The target is a Tat (twin-arginine translocation) pathway signal sequence domain protein from Salipiger, and the chain modelled here may be only one domain of it. Tat signal sequences direct folded proteins across membranes.

Target sequence: MRHQDAGALTGAPVPMCEPGGLVIGSGFVAGAGWAMELAHLAPGHMASLILLARDLYPHGALHDEAYARALLGYDRAREAPEVATGIAMLDAAALGFGYRRYVDMPETLRAGLRQEIPDCAFLARLRRELVTGLYGQPEACAAL

The binder is a minibinder of 77 residues.

Starting binder sequence: SSEKEELLERGIRILRRYGKQYGLPEEFLENYIETLKNAIRESKQGINEDQIEQAIKDYIKLYRKLAKKQEEEKEQQ

Folding the sequences together gives this model.
Amino acid sequence: MRHQDAGALTGAPVPMCEPGGLVIGSGFVAGAGWAMELAHLAPGHMASLILLARDLYPHGALHDEAYARALLGYDRAREAPEVATGIAMLDAAALGFGYRRYVDMPETLRAGLRQEIPDCAFLARLRRELVTGLYGQPEACAAL
Amino acid sequence: SSEKEELLERGIRILRRYGKQYGLPEEFLENYIETLKNAIRESKQGINEDQIEQAIKDYIKLYRKLAKKQEEEKEQQ
């Protein structure tokens, strides 16, 4: 199901679809009605962060763009490596459950995994950034 | 690049050392080797050895929590 080079279908790069309706391409992540250019983060890592952020702080009234805005501080040279290694850890756990990536796991398995994630620098910072970045936006305040 | 490959080799040695110390199954080591390899290859920024070592420690903590939960569930059956 997940495979494979889609390069045979085009003469140009084709944006890859992610779970949840996000699209990634060279240097960007996008969703319905929005797009965000990335200077330092691999687009796939940002897409994974957005899903993880929604898993940690689920707000049905918030667009994925609000999560992306909250996470934009990671799009810096110093921060991007922490995301890369943190996502790699989650993906390694997903492999143990038979899924290629954390974002490919069914919601119930992701929830079980999240209960066991230790306090680590990556997640501790992610929670702090999300509290500040999500709840500093008018949409989130109105939904409270 | 040669820098990324050297970093990967050092990370693998660190992971296997901690894996031996904590008794991690080879499958779990291989899983993180695979995803670290991808992370290093995809990263636009250099990942340094200290970041990799910290990530390995966090992964081991995660594995041990998952294993402990599985054991507790078996004992309750």
């Amino acid at each position: 199901m997940r495979h494979q080079d889609a390069g045979a279908l085009t003469g140009a790069p084709v944006p890859m679809c992610e779970p949840g309706g996000l699209v990634i391409g060279s240097g960007f992540v996008a969703g319905a009605g929005w797009a965000m250019e990335l200077a330092h983060l691999a687009p796939g890592h940002m897409a994974s962060l957005i899903l993880l952020a929604r898993d940690l702080y689920p707000h049905g009234a918030l667009h994925d763009e609000a999560y992306a805005r909250a996470l934009l501080g990671y799009d810096r040279a110093r921060e991007a490596p922490e995301v890369a290694t943190g996502i790699a850890m989650l993906d390694a756990a997903a492999l143990g459950f038979g899924y290629r990536r954390y974002v490919d796991m069914p919601e119930t398995l992701r929830a079980g995994l999240r209960q066991e994630i230790p306090d680590c620098a990556f997640l501790a910072r992610l929670r702090r950034e999300l509290v500040t970045g999500l709840y500093g936006q008018p949409e989130a305040c109105a939904a409270l | 690049s040669s820098e990324k490959e050297e970093l990967l080799e050092r990370g693998i040695r660190i992971l296997r050392r901690y894996g031996k110390q904590y008794g991690l199954p080879e499958e779990f080591l291989e899983n993180y080797i695979e995803t670290l390899k991808n992370a290093i290859r995809e990263s636009k920024q250099g990942i340094n050895e200290d970041q990799i070592e910290q990530a390995i420690k966090d992964y081991i903590k995660l594995y041990r929590k998952l294993a402990k939960k599985q054991e507790e569930e078996k004992e309750q059956q």

The site on the target is built mainly from helices. Its centre is a run of small and nonpolar residues, including target A88, M89, A92 and L95. To one side lie target L113 and E116, followed by a loop through I117, P118, D119 and C120. To the other side lie target H40, H45, A80, P81 and E82. The surface is therefore largely greasy, with acidic residues and exposed backbone around it.

The binder covers this site with its second and third helices and the loop between them. Binder Y32 and T35, on helix 2, sit over the central target helix. Binder D58, Y59, L62, K65, L66 and K69, on helix 3, run from the centre towards E116. Binder Q45, in the loop, meets H40.

All structures here are computed models, and every verdict on binding comes from a score calculated on a predicted interface, not from an experiment. Each variant is compared with the template, the best design so far, which at first is the starting design.

### Variant 1: L66E

The substitution L66E, on binder helix 3, is predicted to bind far worse, so the template stays as it is. In the template, L66 packs against target L113 and E116. With E66 the model gives no reliable placement of the binder, so no new contacts can be read. A likely reason is charge: glutamate puts a negative group where a nonpolar one sat, close to the target's own acidic E116.

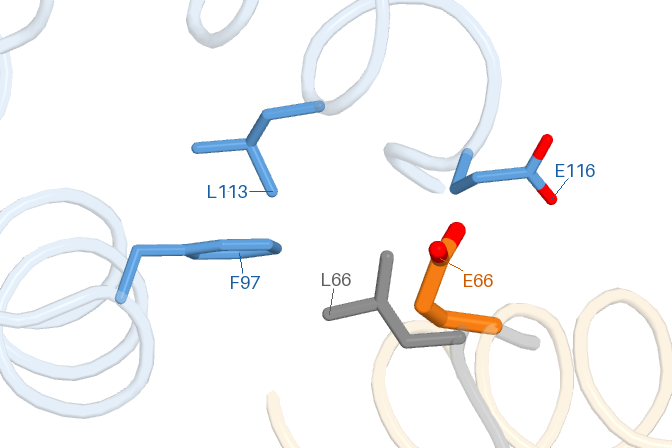
L66E laid onto the template's pose, with the old side chain in gray, the new one in orange and target residues F97, L113 and E116 in blue. Here and below, any dashes link polar atoms that lie close in one sampled model; the text goes by what most predictions agree on, which may be fewer bonds.

### Variant 2: D58K

With the substitution D58K, also on helix 3, predicted affinity falls steeply, and the template is kept. D58 lies against target C120 in the template. K58 leaves the model without a trustworthy pose, so the loss cannot be traced to a particular contact. The change reverses the charge and lengthens the side chain, and either could plausibly be unwelcome beside this loop.

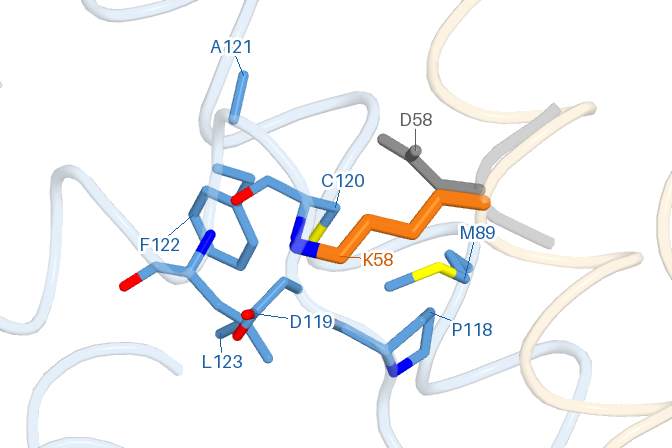
D58K laid onto the template's pose, near target residues M89, P118, D119, C120, A121, F122 and L123.

### Variant 3: E42S

The substitution E42S, near the end of helix 2, is predicted to bind much worse and is not carried forward. E42 hydrogen-bonds to target H45. S42 only grazes that histidine, and the hydrogen bond from binder Y32 to the backbone of target T85 disappears as well. Serine is shorter and uncharged, so it probably cannot replace glutamate as a partner for H45.

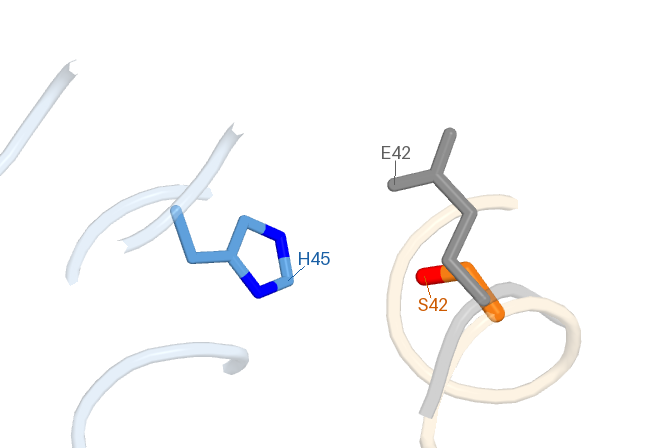
E42S beside target residue H45.

### Variant 4: Y32K

The substitution Y32K, in the middle of helix 2, sharply lowers predicted affinity, and the template is unchanged. Y32 packs on target A88, M89 and A92 and hydrogen-bonds to the backbone of T85. No dependable pose is found for K32. The inference is that a flexible, charged chain is a poor substitute for an aromatic ring on this nonpolar patch.

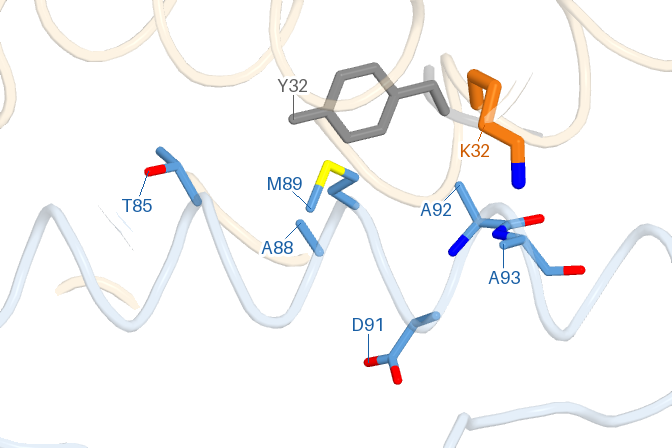
Y32K laid onto the template's pose, near target residues T85, A88, M89, D91, A92 and A93.

### Variant 5: K65R

For the substitution K65R, on helix 3, predicted affinity rises, and this variant becomes the template. K65 packs on target E116 and P118. R65 keeps both contacts and adds hydrogen bonds to the backbone of E116 and I117, while the Y32 hydrogen bond to T85 is lost. Arginine keeps the positive charge that suits acidic E116 and has more hydrogen-bonding groups than lysine, which may account for the gain.

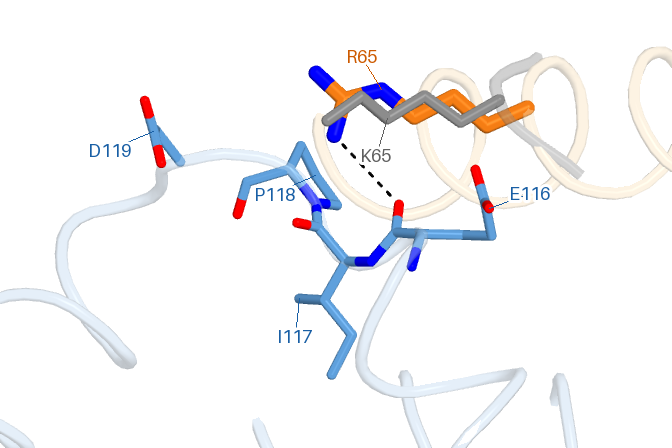
K65R beside target residues E116, I117, P118 and D119.

### Variant 6: K44L

The substitution K44L, in the loop after helix 2, is predicted to bind better than the K65R template, so both substitutions are now carried forward. K44 packs on target H40, yet L44 has no lasting contact with the target at all. Changes appear elsewhere: Y32 regains its hydrogen bond to T85, T35 packs on L95 and L36 on A88, while Q45, I47 and A55 each lose a contact. Those shifts accompany the gain but do not establish its cause.

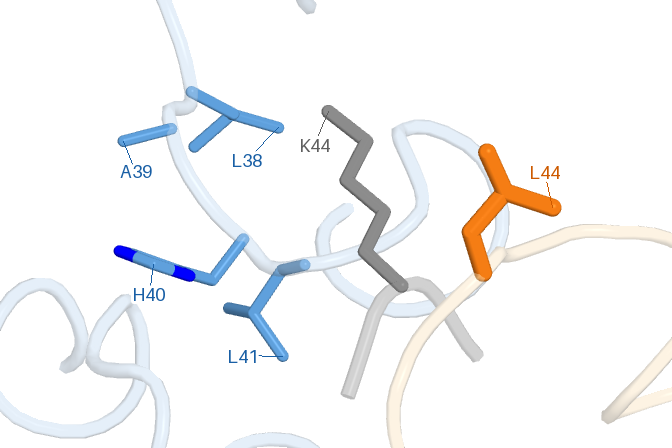
K44L near target residues L38, A39, H40 and L41.

### Variant 7: D58Q

D58 is changed again, this time by the substitution D58Q, and the variant is predicted to bind far worse; the template stands. In the current template, D58 packs on target C120 and hydrogen-bonds to the backbone of A121. Q58 loses that hydrogen bond and makes only slight contact with C120 and M89. Glutamine is polar but uncharged and longer, so polarity alone seems not to be enough here.

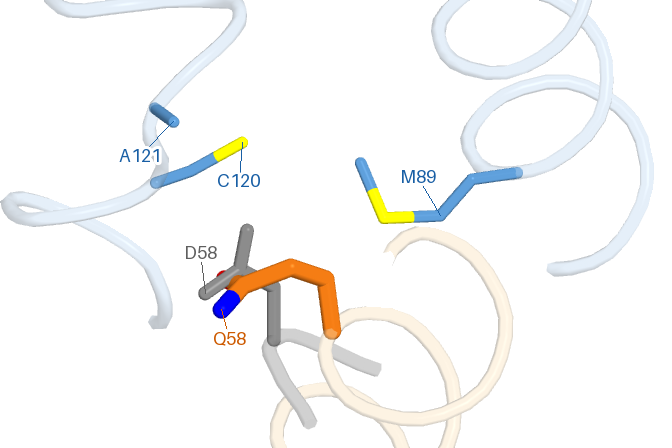
D58Q beside target residues M89, C120 and A121.

### Variant 8: Q51A

The substitution Q51A, near the start of helix 3, leaves predicted affinity about level, and the template is retained. Q51 packs on target E82 and hydrogen-bonds to its backbone. A51 still packs on E82 but cannot form the side-chain hydrogen bond, and Q45 loses its hydrogen bond to the backbone of H40. The glutamine's hydrogen bond therefore appears to contribute little overall.

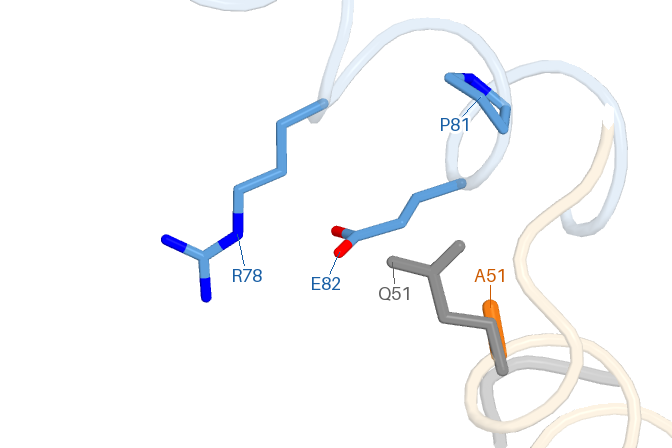
Q51A near target residues R78, P81 and E82.

### Variant 9: D58I

The substitution D58I is predicted to bind much worse, so D58 stays in the template. The contact with target C120 and the hydrogen bond to the backbone of A121 are at stake, and the model settles on no credible pose for I58. Isoleucine has neither charge nor polar groups to offer that backbone. Lysine, glutamine and isoleucine all fail in prediction here, and what they share is the loss of aspartate's negative charge.

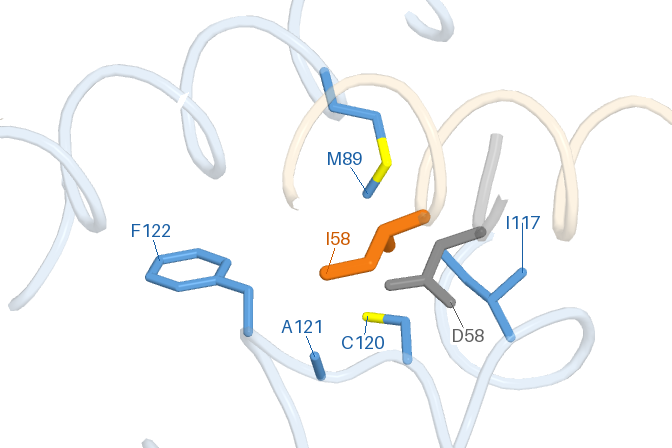
D58I laid onto the template's pose, near target residues M89, I117, C120, A121 and F122.

### Variant 10: Q51N

With the substitution Q51N, predicted affinity drops heavily, and the template does not change. The starting contacts are those of Q51 with target E82, but N51 yields no dependable pose. This is surprising beside Q51A, which holds level without the hydrogen bond. One possibility is that asparagine, being shorter, keeps a polar group but cannot reach a partner for it, whereas alanine has no such group to satisfy. The contacts cannot confirm this.

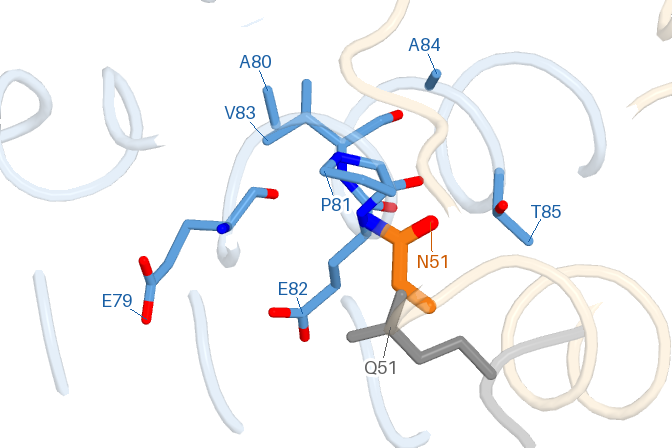
Q51N laid onto the template's pose, near target residues E79, A80, P81, E82, V83, A84 and T85.

### Variant 11: Y32F

The substitution Y32F makes almost no difference to predicted affinity, and the template is kept. F32 gives up the hydrogen bond to the backbone of target T85 and the contact with A88, but still packs on M89 and A92. Several loop contacts rearrange around it. Set against the steep predicted loss with Y32K, this suggests that the aromatic ring matters more than the hydroxyl.

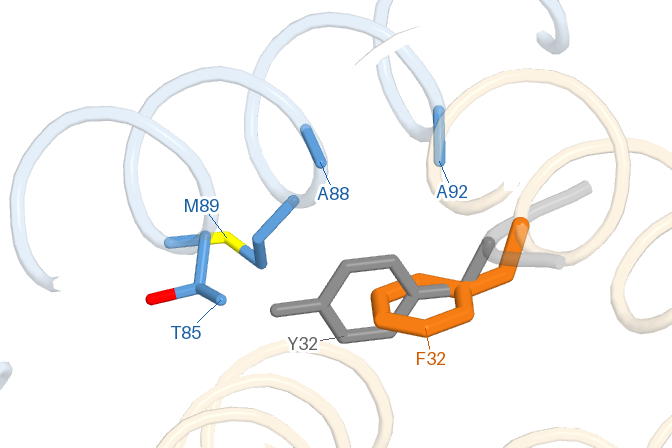
Y32F beside target residues T85, A88, M89 and A92.

### Variant 12: E75Q

The substitution E75Q, near the far end of helix 3, is predicted to bind about as well as the template, which remains in place. Neither E75 nor Q75 holds a steady contact with the target. The one recorded loss is distant, the Q45 hydrogen bond to the backbone of H40. A residue outside the interface would be expected to have little influence on it.

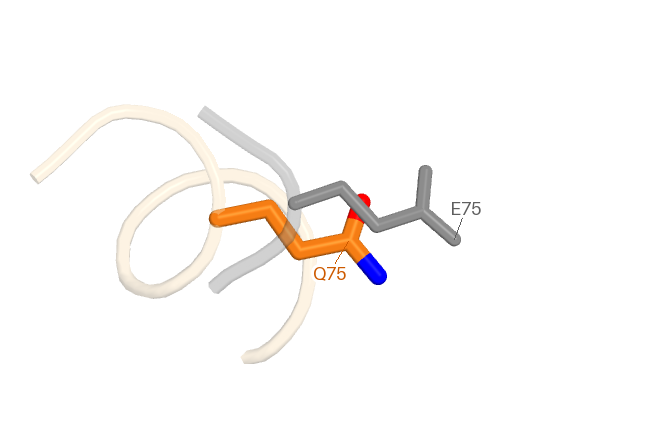
E75Q, with no target residue close enough to be drawn.

### Variant 13: T35A

For the substitution T35A, on helix 2, predicted affinity is essentially unchanged, and the template holds. T35 packs on target A88, D91, A92 and L95 and hydrogen-bonds to the backbone of A88. A35 keeps the first three packing contacts but loses L95 and the hydrogen bond. Neighbouring N31 and Y32 lose contacts too, while E34 gains one with L95. A small side chain seems sufficient against this alanine-rich surface.

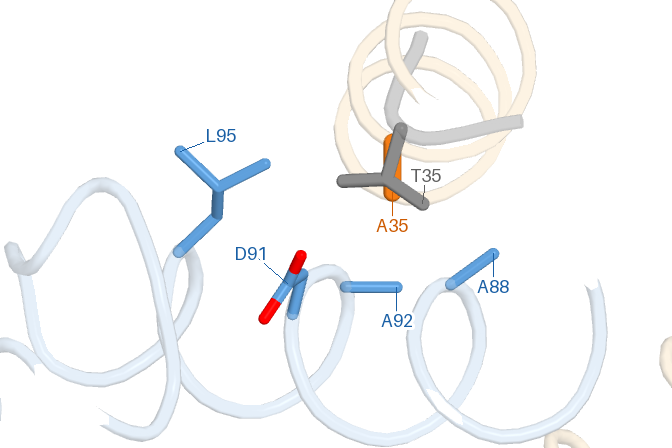
T35A beside target residues A88, D91, A92 and L95.

### Variant 14: Q45A

The substitution Q45A, in the loop, is predicted to bind worse, though the fall is less severe than many above, and the template stays. Q45 hydrogen-bonds to the backbone of target H40 and packs on H40, A80 and P81. A45 keeps only P81 from that set and adds A77. The E42 hydrogen bond to H45 is also lost. Alanine is probably too short and nonpolar to hold this edge of the site.

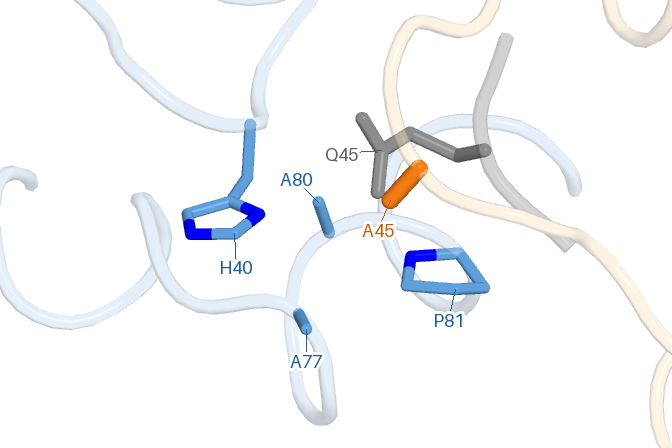
Q45A near target residues H40, A77, A80 and P81.

### Variant 15: Y59W

The substitution Y59W, on helix 3, is predicted to bind far worse, and the template is not replaced. Y59 packs on target M89, A92 and A93; W59 keeps the first two and loses A93. On helix 2, N31 loses A92, and Y32 loses M89 and its hydrogen bond to T85. Since both residues are aromatic, tryptophan's greater size is the likelier problem.

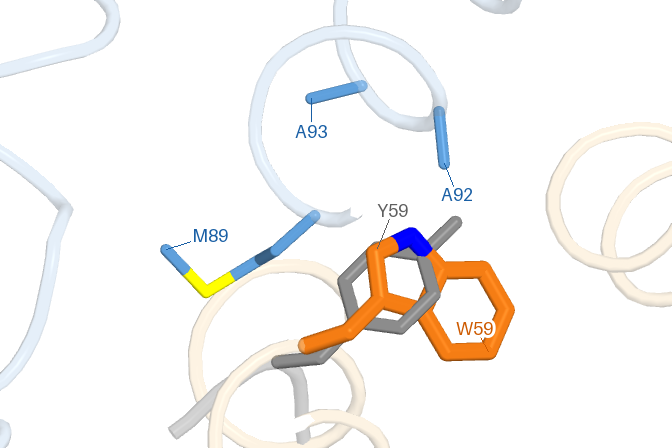
Y59W beside target residues M89, A92 and A93.

### Variant 16: T35M

With the substitution T35M, predicted affinity falls steeply, and the template remains the best design. M35 packs on the same four target residues as T35 but loses the hydrogen bond to the backbone of A88. T35A loses that bond as well and holds level, so its absence alone does not explain the drop. Methionine's extra bulk is the more plausible cause.

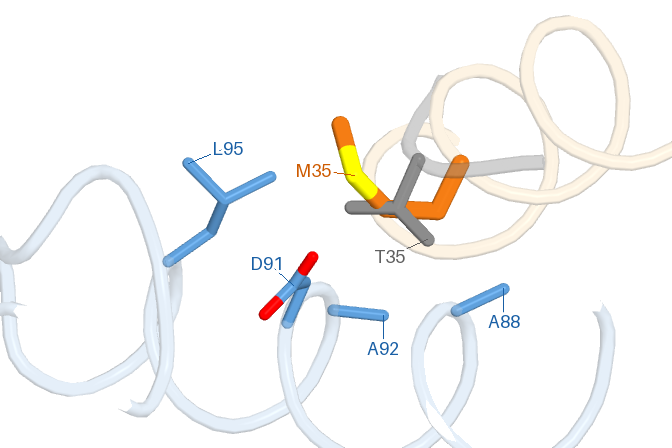
T35M beside target residues A88, D91, A92 and L95.

### The final design

The best design overall is the starting binder with K65R and K44L, and it is predicted to bind better than the start.

Final binder sequence: SSEKEELLERGIRILRRYGKQYGLPEEFLENYIETLKNAIRESLQGINEDQIEQAIKDYIKLYRRLAKKQEEEKEQQ

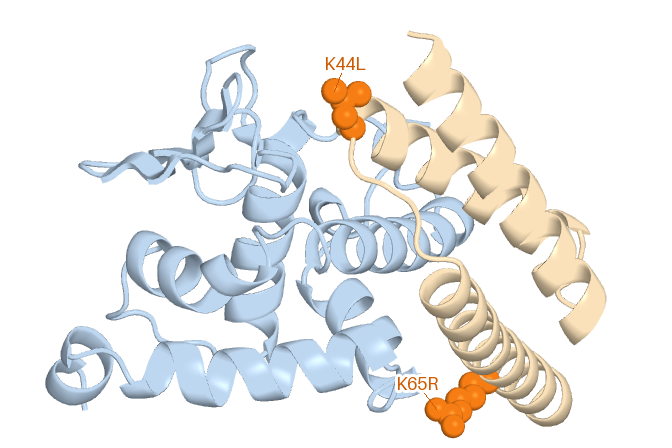
The whole final complex, with the target in pale blue, the binder in pale orange and the substituted side chains L44 and R65 as orange spheres.

### What this target wants from a binder

The predictions favor a binder that lays close-fitting side chains on the target's central helix and places matched polar groups around it. At position 32, an aromatic ring is favored over M89 and A92; the hydroxyl looks optional, and lysine is to be avoided. Position 35 wants a small side chain, threonine or alanine, not methionine. Position 59 favors tyrosine over the larger tryptophan.

Towards the loop around C120, position 58 favors aspartate over all three replacements tried. Position 66 should stay nonpolar, since glutamate there is predicted to be very costly. Position 65 favors arginine over lysine, beside E116.

At the other edge, glutamate at 42 suits H45 better than serine, and glutamine at 45 suits H40 better than alanine. Position 51 tolerates alanine but not asparagine, for reasons that remain uncertain. Leucine at 44 is favored over lysine, but without a contact that explains it, so it is a weaker guide for other designs. Position 75 appears free to vary, at least to glutamine.